The target was a thioredoxin-like fold domain-containing protein from Pseudomonadota, and the sequence used may be one domain of it. Its site was a helical face, rich in charged side chains and leucines, together with the adjoining loops and strand.

Target sequence: MYAEKMNDKTMKLTLIGTGEPLLRLQKRLGCAATELGVTLQLDIEKDPGAVGLRYEQTPAVLAQGRCIVIGLPRTEEIVALLHALPETKAGAQE

The binder was a 121-residue nanobody that began as: QVQLQESGGGLVQPGGSLRLSCAASGRTSDDDDWSWFRQAPGKEREFVAVANFLFGLTFYADSVQGRFTVSRDDAKNTVYLQMNSLKPEDTAVYYCAISRDTGSSEPIRYWGQGTQVTVSS

The two are predicted to dock like this:
Amino acid sequence: MYAEKMNDKTMKLTLIGTGEPLLRLQKRLGCAATELGVTLQLDIEKDPGAVGLRYEQTPAVLAQGRCIVIGLPRTEEIVALLHALPETKAGAQE
Amino acid sequence: QVQLQESGGGLVQPGGSLRLSCAASGRTSDDDDWSWFRQAPGKEREFVAVANFLFGLTFYADSVQGRFTVSRDDAKNTVYLQMNSLKPEDTAVYYCAISRDTGSSEPIRYWGQGTQVTVSS
């Protein structure tokens, strides 16, 4: 049961794109977050040009100003990418 | 397999409203993505809206944002597209689609046969 492994960590991510591809990415992110026991705080930017990306590089995910996902990786790949994120200023309150 | 049948199209005056229905037969999943597309004569098929009701997610094309709304019936086998403030440029054949994630990057997609919407005085 996943509930016993829940983590209080919150990750702030910016999603780049729109439409069905972004919706599918958002679903996979949700599944990955559940597996990791983290909470996602999501912002959506529909215009890839605003973050220096081309349309062909969407959907995409930025974390801490870095692009960590381009396209639509499998959920298990997303789990690994999120798990590998370094601790950030959120950890400053330790 | 799932089969999709659109209905509710017709002729309407500018400023009017229509509600399209997309009825699914066969096996659906709560995690299916429901989409609407449209195609005007001589133009490419364009995205209109997509919804996932399990996650409560929706996205709309900029051209219809604020005028069109996707919803689902309580039995979860019919999706609606409420179209308000219709304009002549909304004239098109409207297609419903379901996208089913298989865990890979390519979903399985099922298309309806389309329903004609004509907005004209």

Residues are numbered sequentially along each chain, not by an antibody scheme. Nothing was measured: all structures and outcomes described here are computed predictions.

In the starting model, the binder's CDR2 lay across the target's Gly19, Leu22, Leu23, Gln26, Lys27, Cys31 and Ile44. CDR1 met target Lys27, the framework reached Lys46, and CDR3 made mostly polar contacts with Glu20, Arg24, Arg28 and Arg74. Every substitution below was made in the binder.

Carrying glutamate in place of Asp33 and aspartate in place of Ser104, the complex in the first trial was predicted to be about as stable as the starting one, which remained the best design so far. The longer acid in CDR1 traded a salt bridge with target Lys27 for one with Arg24, but stayed near the like-charged Glu20. Asp104 kept the backbone hydrogen bond to target Arg28 and added a salt bridge with Arg74. Binder Asp31 and Asn52 lost their hold on Lys27, so gains and losses may have cancelled.

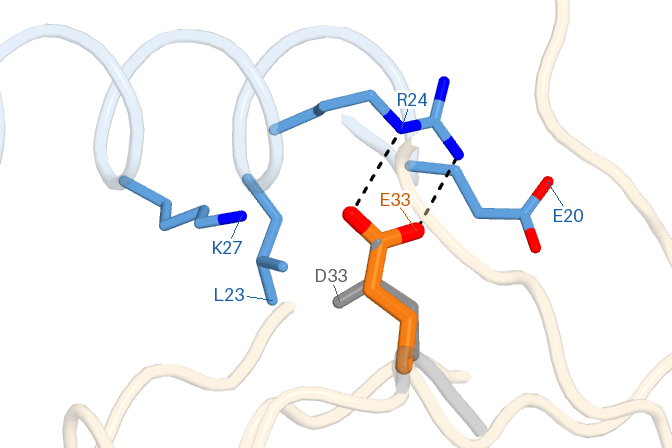
Glutamate (orange) in place of Asp33 (gray), with target Glu20, Leu23, Arg24 and Lys27 in blue. Dashes in these pictures mark polar contacts in a single prediction; the discussion ignores those that don't recur across predictions.

The second trial put isoleucine in place of Leu57 in CDR2. The computed verdict was an improved binder, and it became the best design so far. Both side chains packed against target Leu23 and Gln26, so the contacts did not explain the gain. Isoleucine branches closer to the backbone and may have fitted this surface more snugly.

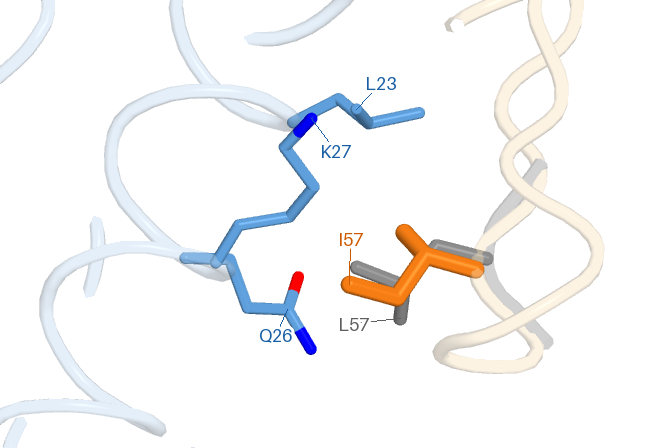
Isoleucine in place of Leu57, with target Leu23, Gln26 and Lys27.

With tyrosine in place of Gly103 and asparagine in place of Arg109, both in CDR3, predicted binding trailed far behind that of the best design so far. The glycine backbone had hydrogen-bonded to target Arg74, and the arginine had formed a salt bridge with Glu20. The variant could not be placed reliably on the target. Added bulk in the loop, the lost positive charge, or both could have been responsible.

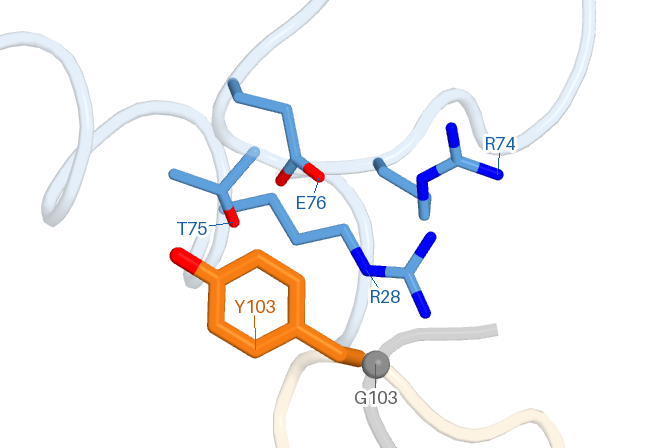
Tyrosine in place of Gly103, with target Arg28, Arg74, Thr75 and Glu76.

In silico, glutamate in place of Ser99 lowered affinity for the target. This CDR3 serine had hydrogen-bonded to target Glu20, whereas the glutamate pressed a negative charge against that same acid. Binder Ser104 also lost a backbone hydrogen bond to target Arg24. Repulsion was the likely cause, and the serine was kept.

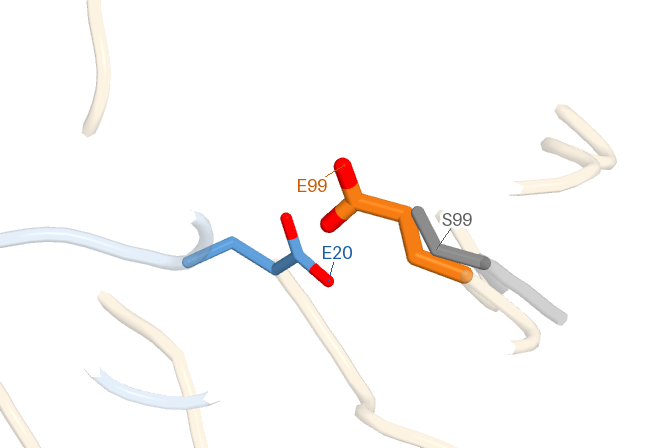
Glutamate in place of Ser99, with target Glu20.

With glutamate in place of Asp101 and glycine in place of Pro107, modelled binding was weaker than for the best design so far. Glu101 preserved the aspartate's salt bridges with target Arg24 and Arg28. Gly107 hardly reached Arg24, against which the proline had packed, and binder Ser104 lost its backbone hydrogen bonds to those arginines. Exchanging a rigid ring for glycine may have loosened CDR3, although the trial did not separate the two substitutions.

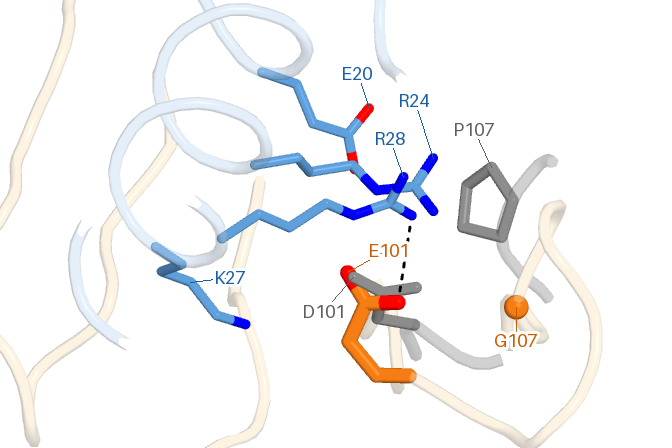
Glutamate in place of Asp101 and glycine in place of Pro107, with target Glu20, Arg24, Lys27 and Arg28.

Had glutamate been adopted in place of Arg109, the target would have been held far more weakly, according to the prediction. The arginine had paired with target Glu20, and reversing its charge left no dependable model of the complex. An attraction had presumably become a repulsion, echoing the result at position 99.

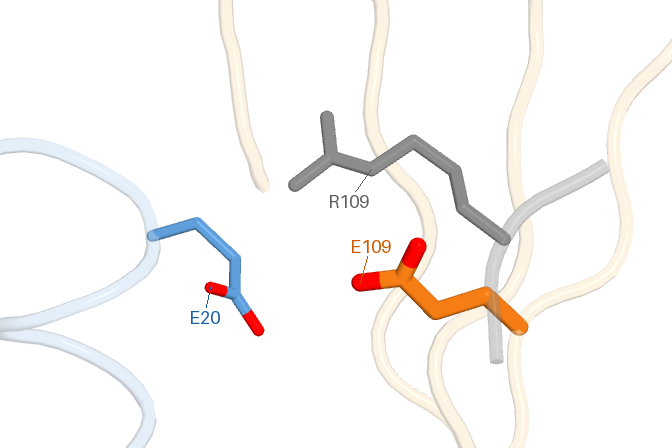
Glutamate in place of Arg109, with target Glu20.

Carrying phenylalanine in place of Gly103, the modelled complex appeared far less stable than that of the best design so far. Where the glycine backbone had bonded to target Arg74, no trustworthy arrangement emerged. This time an aromatic ring at 103 was enough by itself, suggesting that the loop needed either the small size of glycine or the backbone angles it permits.

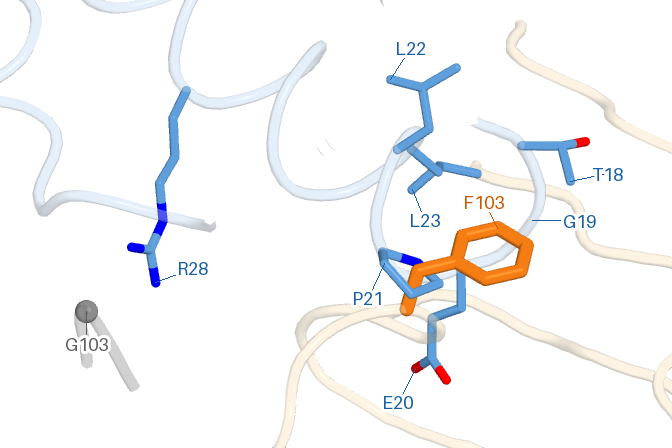
Phenylalanine in place of Gly103, laid onto the earlier design's pose, with target Thr18 through Leu23 and Arg28.

The next trial combined phenylalanine in place of Ile57 with tryptophan in place of Asp101. The predicted verdict was a severely impaired binder. Ile57 had rested on target Leu23 and Gln26, and Asp101 had formed salt bridges with Arg24 and Arg28. The variant's position on the target was too uncertain to read new contacts, so crowding in CDR2 could not be distinguished from the loss of an acid in CDR3.

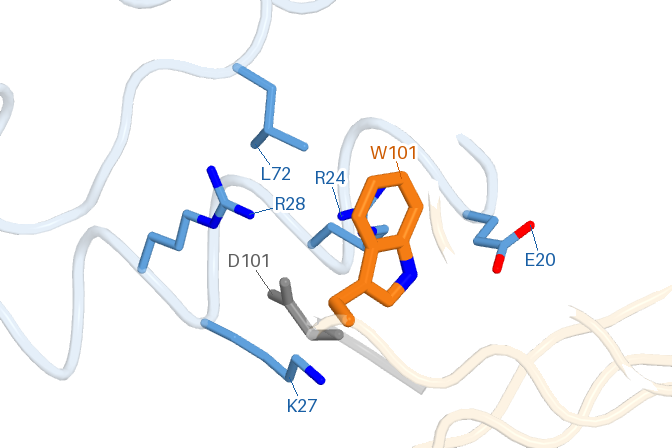
Tryptophan in place of Asp101, laid onto the earlier design's pose, with target Glu20, Arg24, Lys27, Arg28 and Leu72.

Predicted binding by the variant with threonine in place of Ser104 resembled that of the best design so far, which stayed unchanged. Threonine kept the backbone hydrogen bonds to target Arg24 and Arg28, and binder Ile57 gained packing against Lys27. Because the bonds at 104 came from the main chain, an extra methyl group probably mattered little.

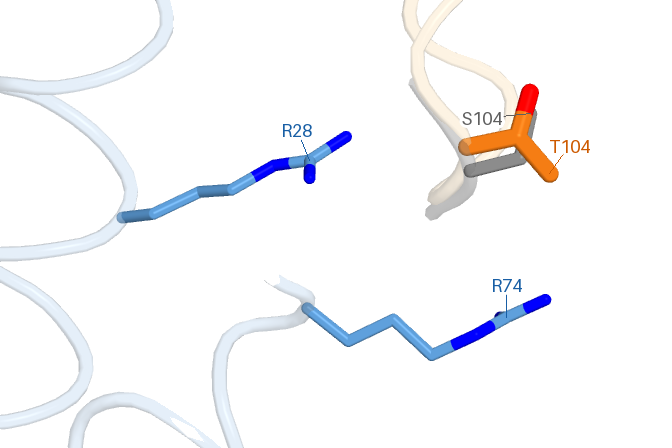
Threonine in place of Ser104, with target Arg28 and Arg74.

In silico, histidine in place of Val50 sharply lowered affinity, and the substitution was dropped. This CDR2 valine had sat against target Gly19, Glu20 and Leu23, near the middle of the interface, and the histidine variant found no convincing bound position. A target glycine lets the binder approach closely, which probably left little room for a larger, polar ring.

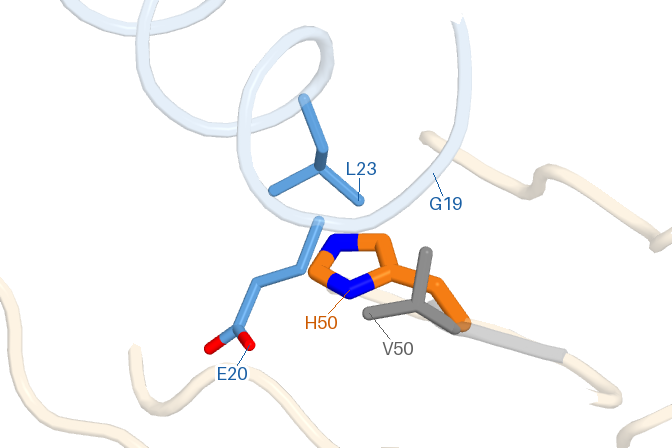
Histidine in place of Val50, laid onto the earlier design's pose, with target Gly19, Glu20 and Leu23.

With lysine in place of Ile57, binding was predicted to be far weaker than for the best design so far. The isoleucine had covered target Leu23 and Gln26, while the lysine variant gave no reliable complex. A flexible, charged side chain was plausibly a poor cover for the leucine, and the target's nearby Lys27 may have repelled it.

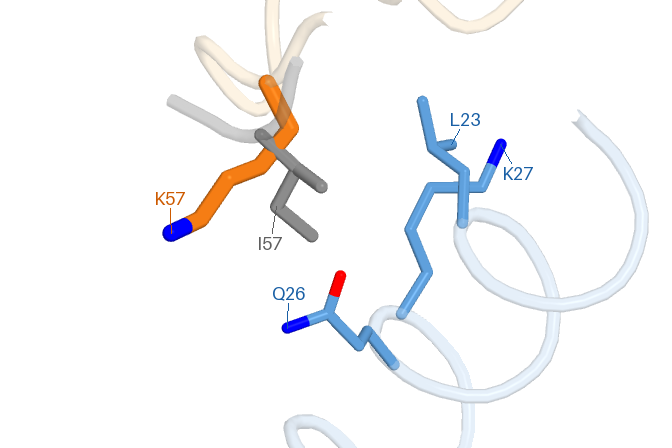
Lysine in place of Ile57, with target Leu23, Gln26 and Lys27.

Had leucine in place of Ile57 and aspartate in place of Ser105 been adopted, the target would have been expected to be held more weakly. Leucine still packed against target Leu23 and Gln26. In CDR3, Asp105 lost the serine's backbone hydrogen bond to Arg24 and only grazed Arg24 and Leu72. Leucine had already ranked below isoleucine at 57, so the aspartate's share of the loss was unclear.

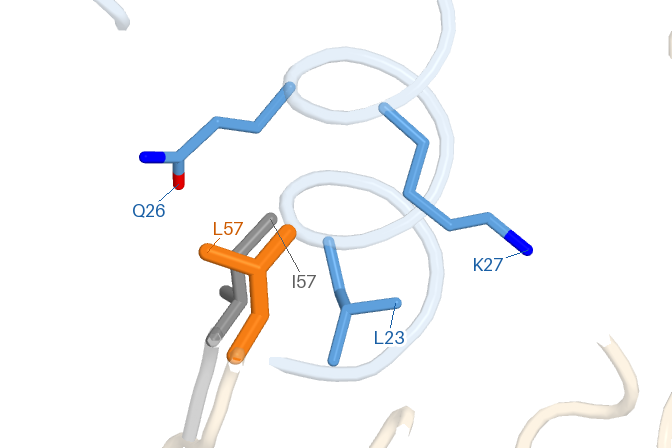
Leucine in place of Ile57, with target Leu23, Gln26 and Lys27.

Carrying phenylalanine in place of both Val50 and Ile57, the complex was computed to be far less stable than that of the best design so far. The aliphatic side chains had flanked target Leu23, and with rings there the binder could not be positioned with any certainty. Hydrophobicity alone was apparently insufficient. Crowding was a reasonable explanation, though neither phenylalanine was tested alone.

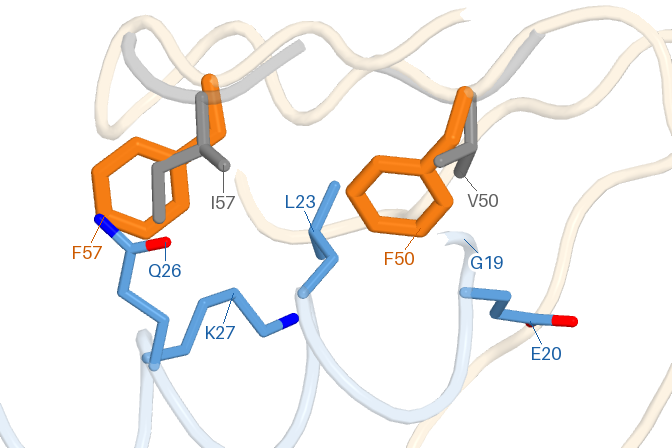
Phenylalanine in place of Val50 and Ile57, laid onto the earlier design's pose, with target Gly19, Glu20, Leu23, Gln26 and Lys27.

For threonine in place of Ile57, the modelled verdict was an impaired binder, and isoleucine stayed. Threonine still touched target Leu23 and exchanged packing on Gln26 for a hydrogen bond. Binder Phe59 gained contact with target Thr18, but Phe47, Asn52 and Phe55 lost packing against target Gly19, Lys27 and Cys31, respectively. Threonine shares isoleucine's branching, so the position seemed to need nonpolar bulk as well as shape.

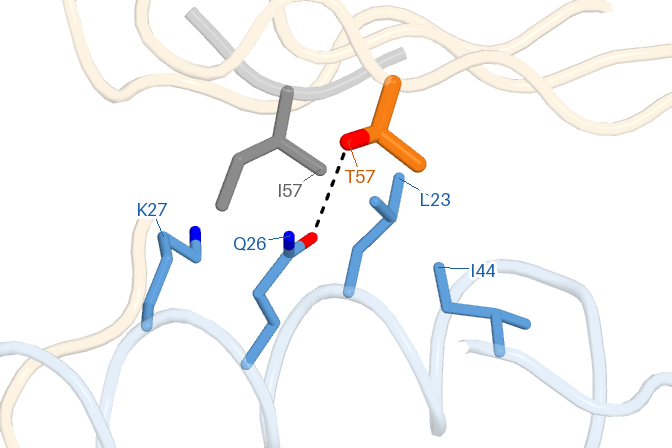
Threonine in place of Ile57, with target Leu23, Gln26, Lys27 and Ile44.

With tryptophan in place of Glu106 in CDR3, predicted binding fell far short of the best design so far. The glutamate had only brushed target Arg24, yet the variant yielded no credible bound structure. So light a contact did not explain the result. The large ring may have disturbed the loop, or the acid may have helped by complementing the target's arginines from a distance.

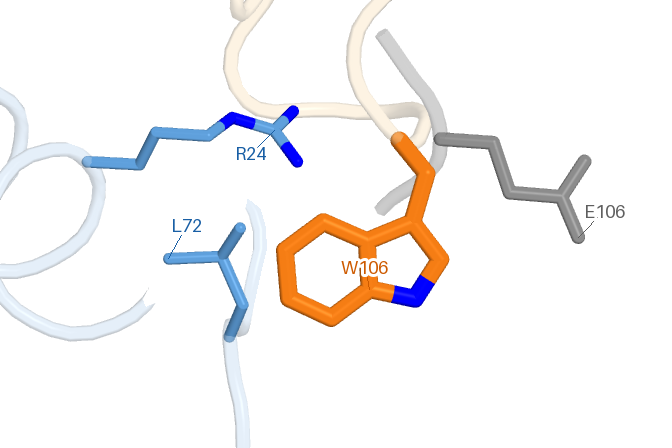
Tryptophan in place of Glu106, laid onto the earlier design's pose, with target Arg24 and Leu72.

In silico, tryptophan in place of Pro107 raised affinity, and this variant became the best design so far. Proline had packed only against target Arg24, whereas tryptophan also reached Leu72. Binder Ser35 and Phe37 gained contacts with target Glu20, and binder Asp33 no longer sat close to that acid. Target Arg24 took up a hydrogen bond with binder Ser99 and lost its links to Asp101 and Ser104. An indole suits both the flat face of an arginine and a nonpolar leucine, which probably outweighed those losses.

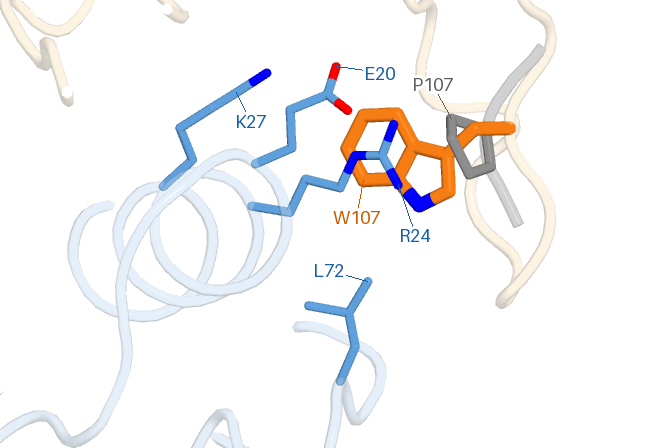
Tryptophan in place of Pro107, with target Glu20, Arg24, Lys27 and Leu72.

With aspartate in place of both Ser104 and Ile108, predicted binding was stronger than for the best design so far, and both substitutions were carried forward. The contacts offered no explanation: Asp104 gave up the backbone hydrogen bond to target Arg28 and merely skimmed Arg74, while neither residue at 108 touched the target consistently. Extra negative charge may have suited the arginine-rich surface or altered the loop's shape, but neither substitution could be credited alone.

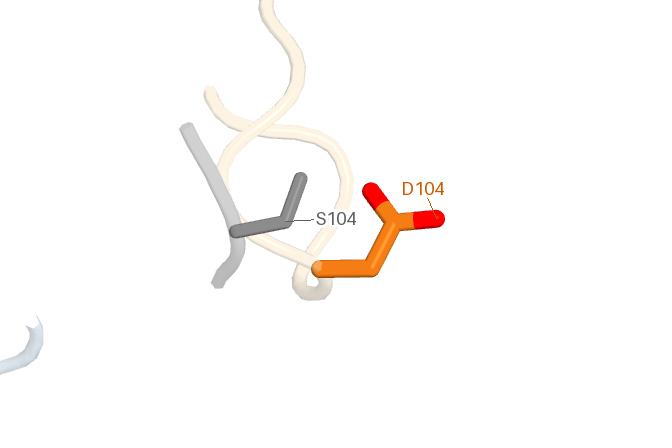
Aspartate in place of Ser104, with no target residue close enough to be drawn.

Had aspartate been adopted in place of Glu106, the target would have been held about equally tightly in the model, so glutamate was retained. Neither side chain made a lasting contact with the target. Shortening it while keeping the charge appeared harmless, unlike the earlier tryptophan.

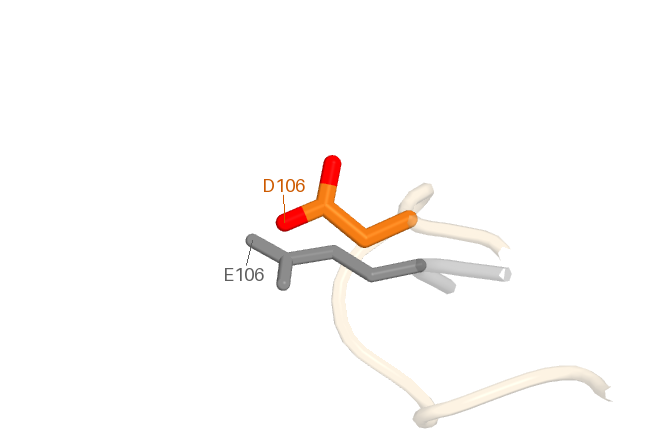
Aspartate in place of Glu106, with no target residue close enough to be drawn.

The best design overall carried Ile57, Asp104, Trp107 and Asp108. It was predicted to bind far better than the starting design, with a confidently modelled interface.

Final sequence: QVQLQESGGGLVQPGGSLRLSCAASGRTSDDDDWSWFRQAPGKEREFVAVANFLFGITFYADSVQGRFTVSRDDAKNTVYLQMNSLKPEDTAVYYCAISRDTGDSEWDRYWGQGTQVTVSS

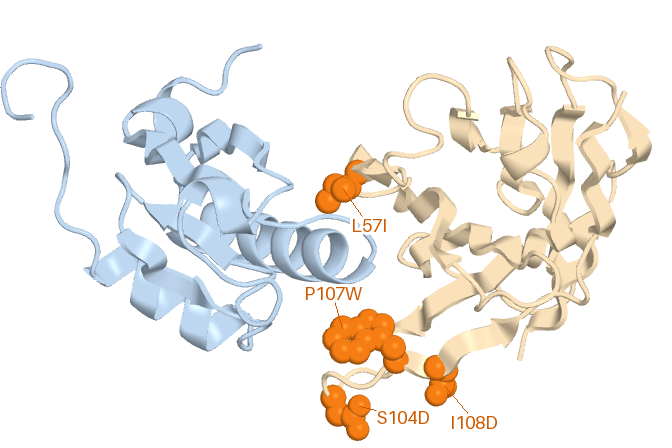
The whole final complex, with the target in pale blue, the binder in pale orange and the side chains that differ from the start as orange spheres.

Taken together, the predictions favored a close nonpolar fit around target Gly19 and Leu23, supplied by binder Phe47, Val50, Ile57 and Phe59, with Phe55 extending to target Lys27 and Cys31. Valine at 50 and isoleucine at 57 were the best side chains tried. Histidine at 50, lysine or threonine at 57, and phenylalanine at both were disfavored.

At target Glu20, they favored a positive partner in binder Arg109, supported by Ser35 and Phe37, and penalized glutamate at 99 or 109. Binder acids instead suited the target's lysines: Asp31 and Asp33 paired with Lys27, and Asp62 with Lys46, although those pairings were not tested individually.

In CDR3, the predictions favored tryptophan at 107, spanning target Arg24 and Leu72, with small polar Ser99 and Ser105 hydrogen-bonding to Arg24 and Arg28. They also favored aspartates at 104 and 108 as a pair, and keeping glycine at 103 and an acid at 106. Aromatic bulk helped at 107, where it found a surface to cover, and was best avoided at 103 and 106.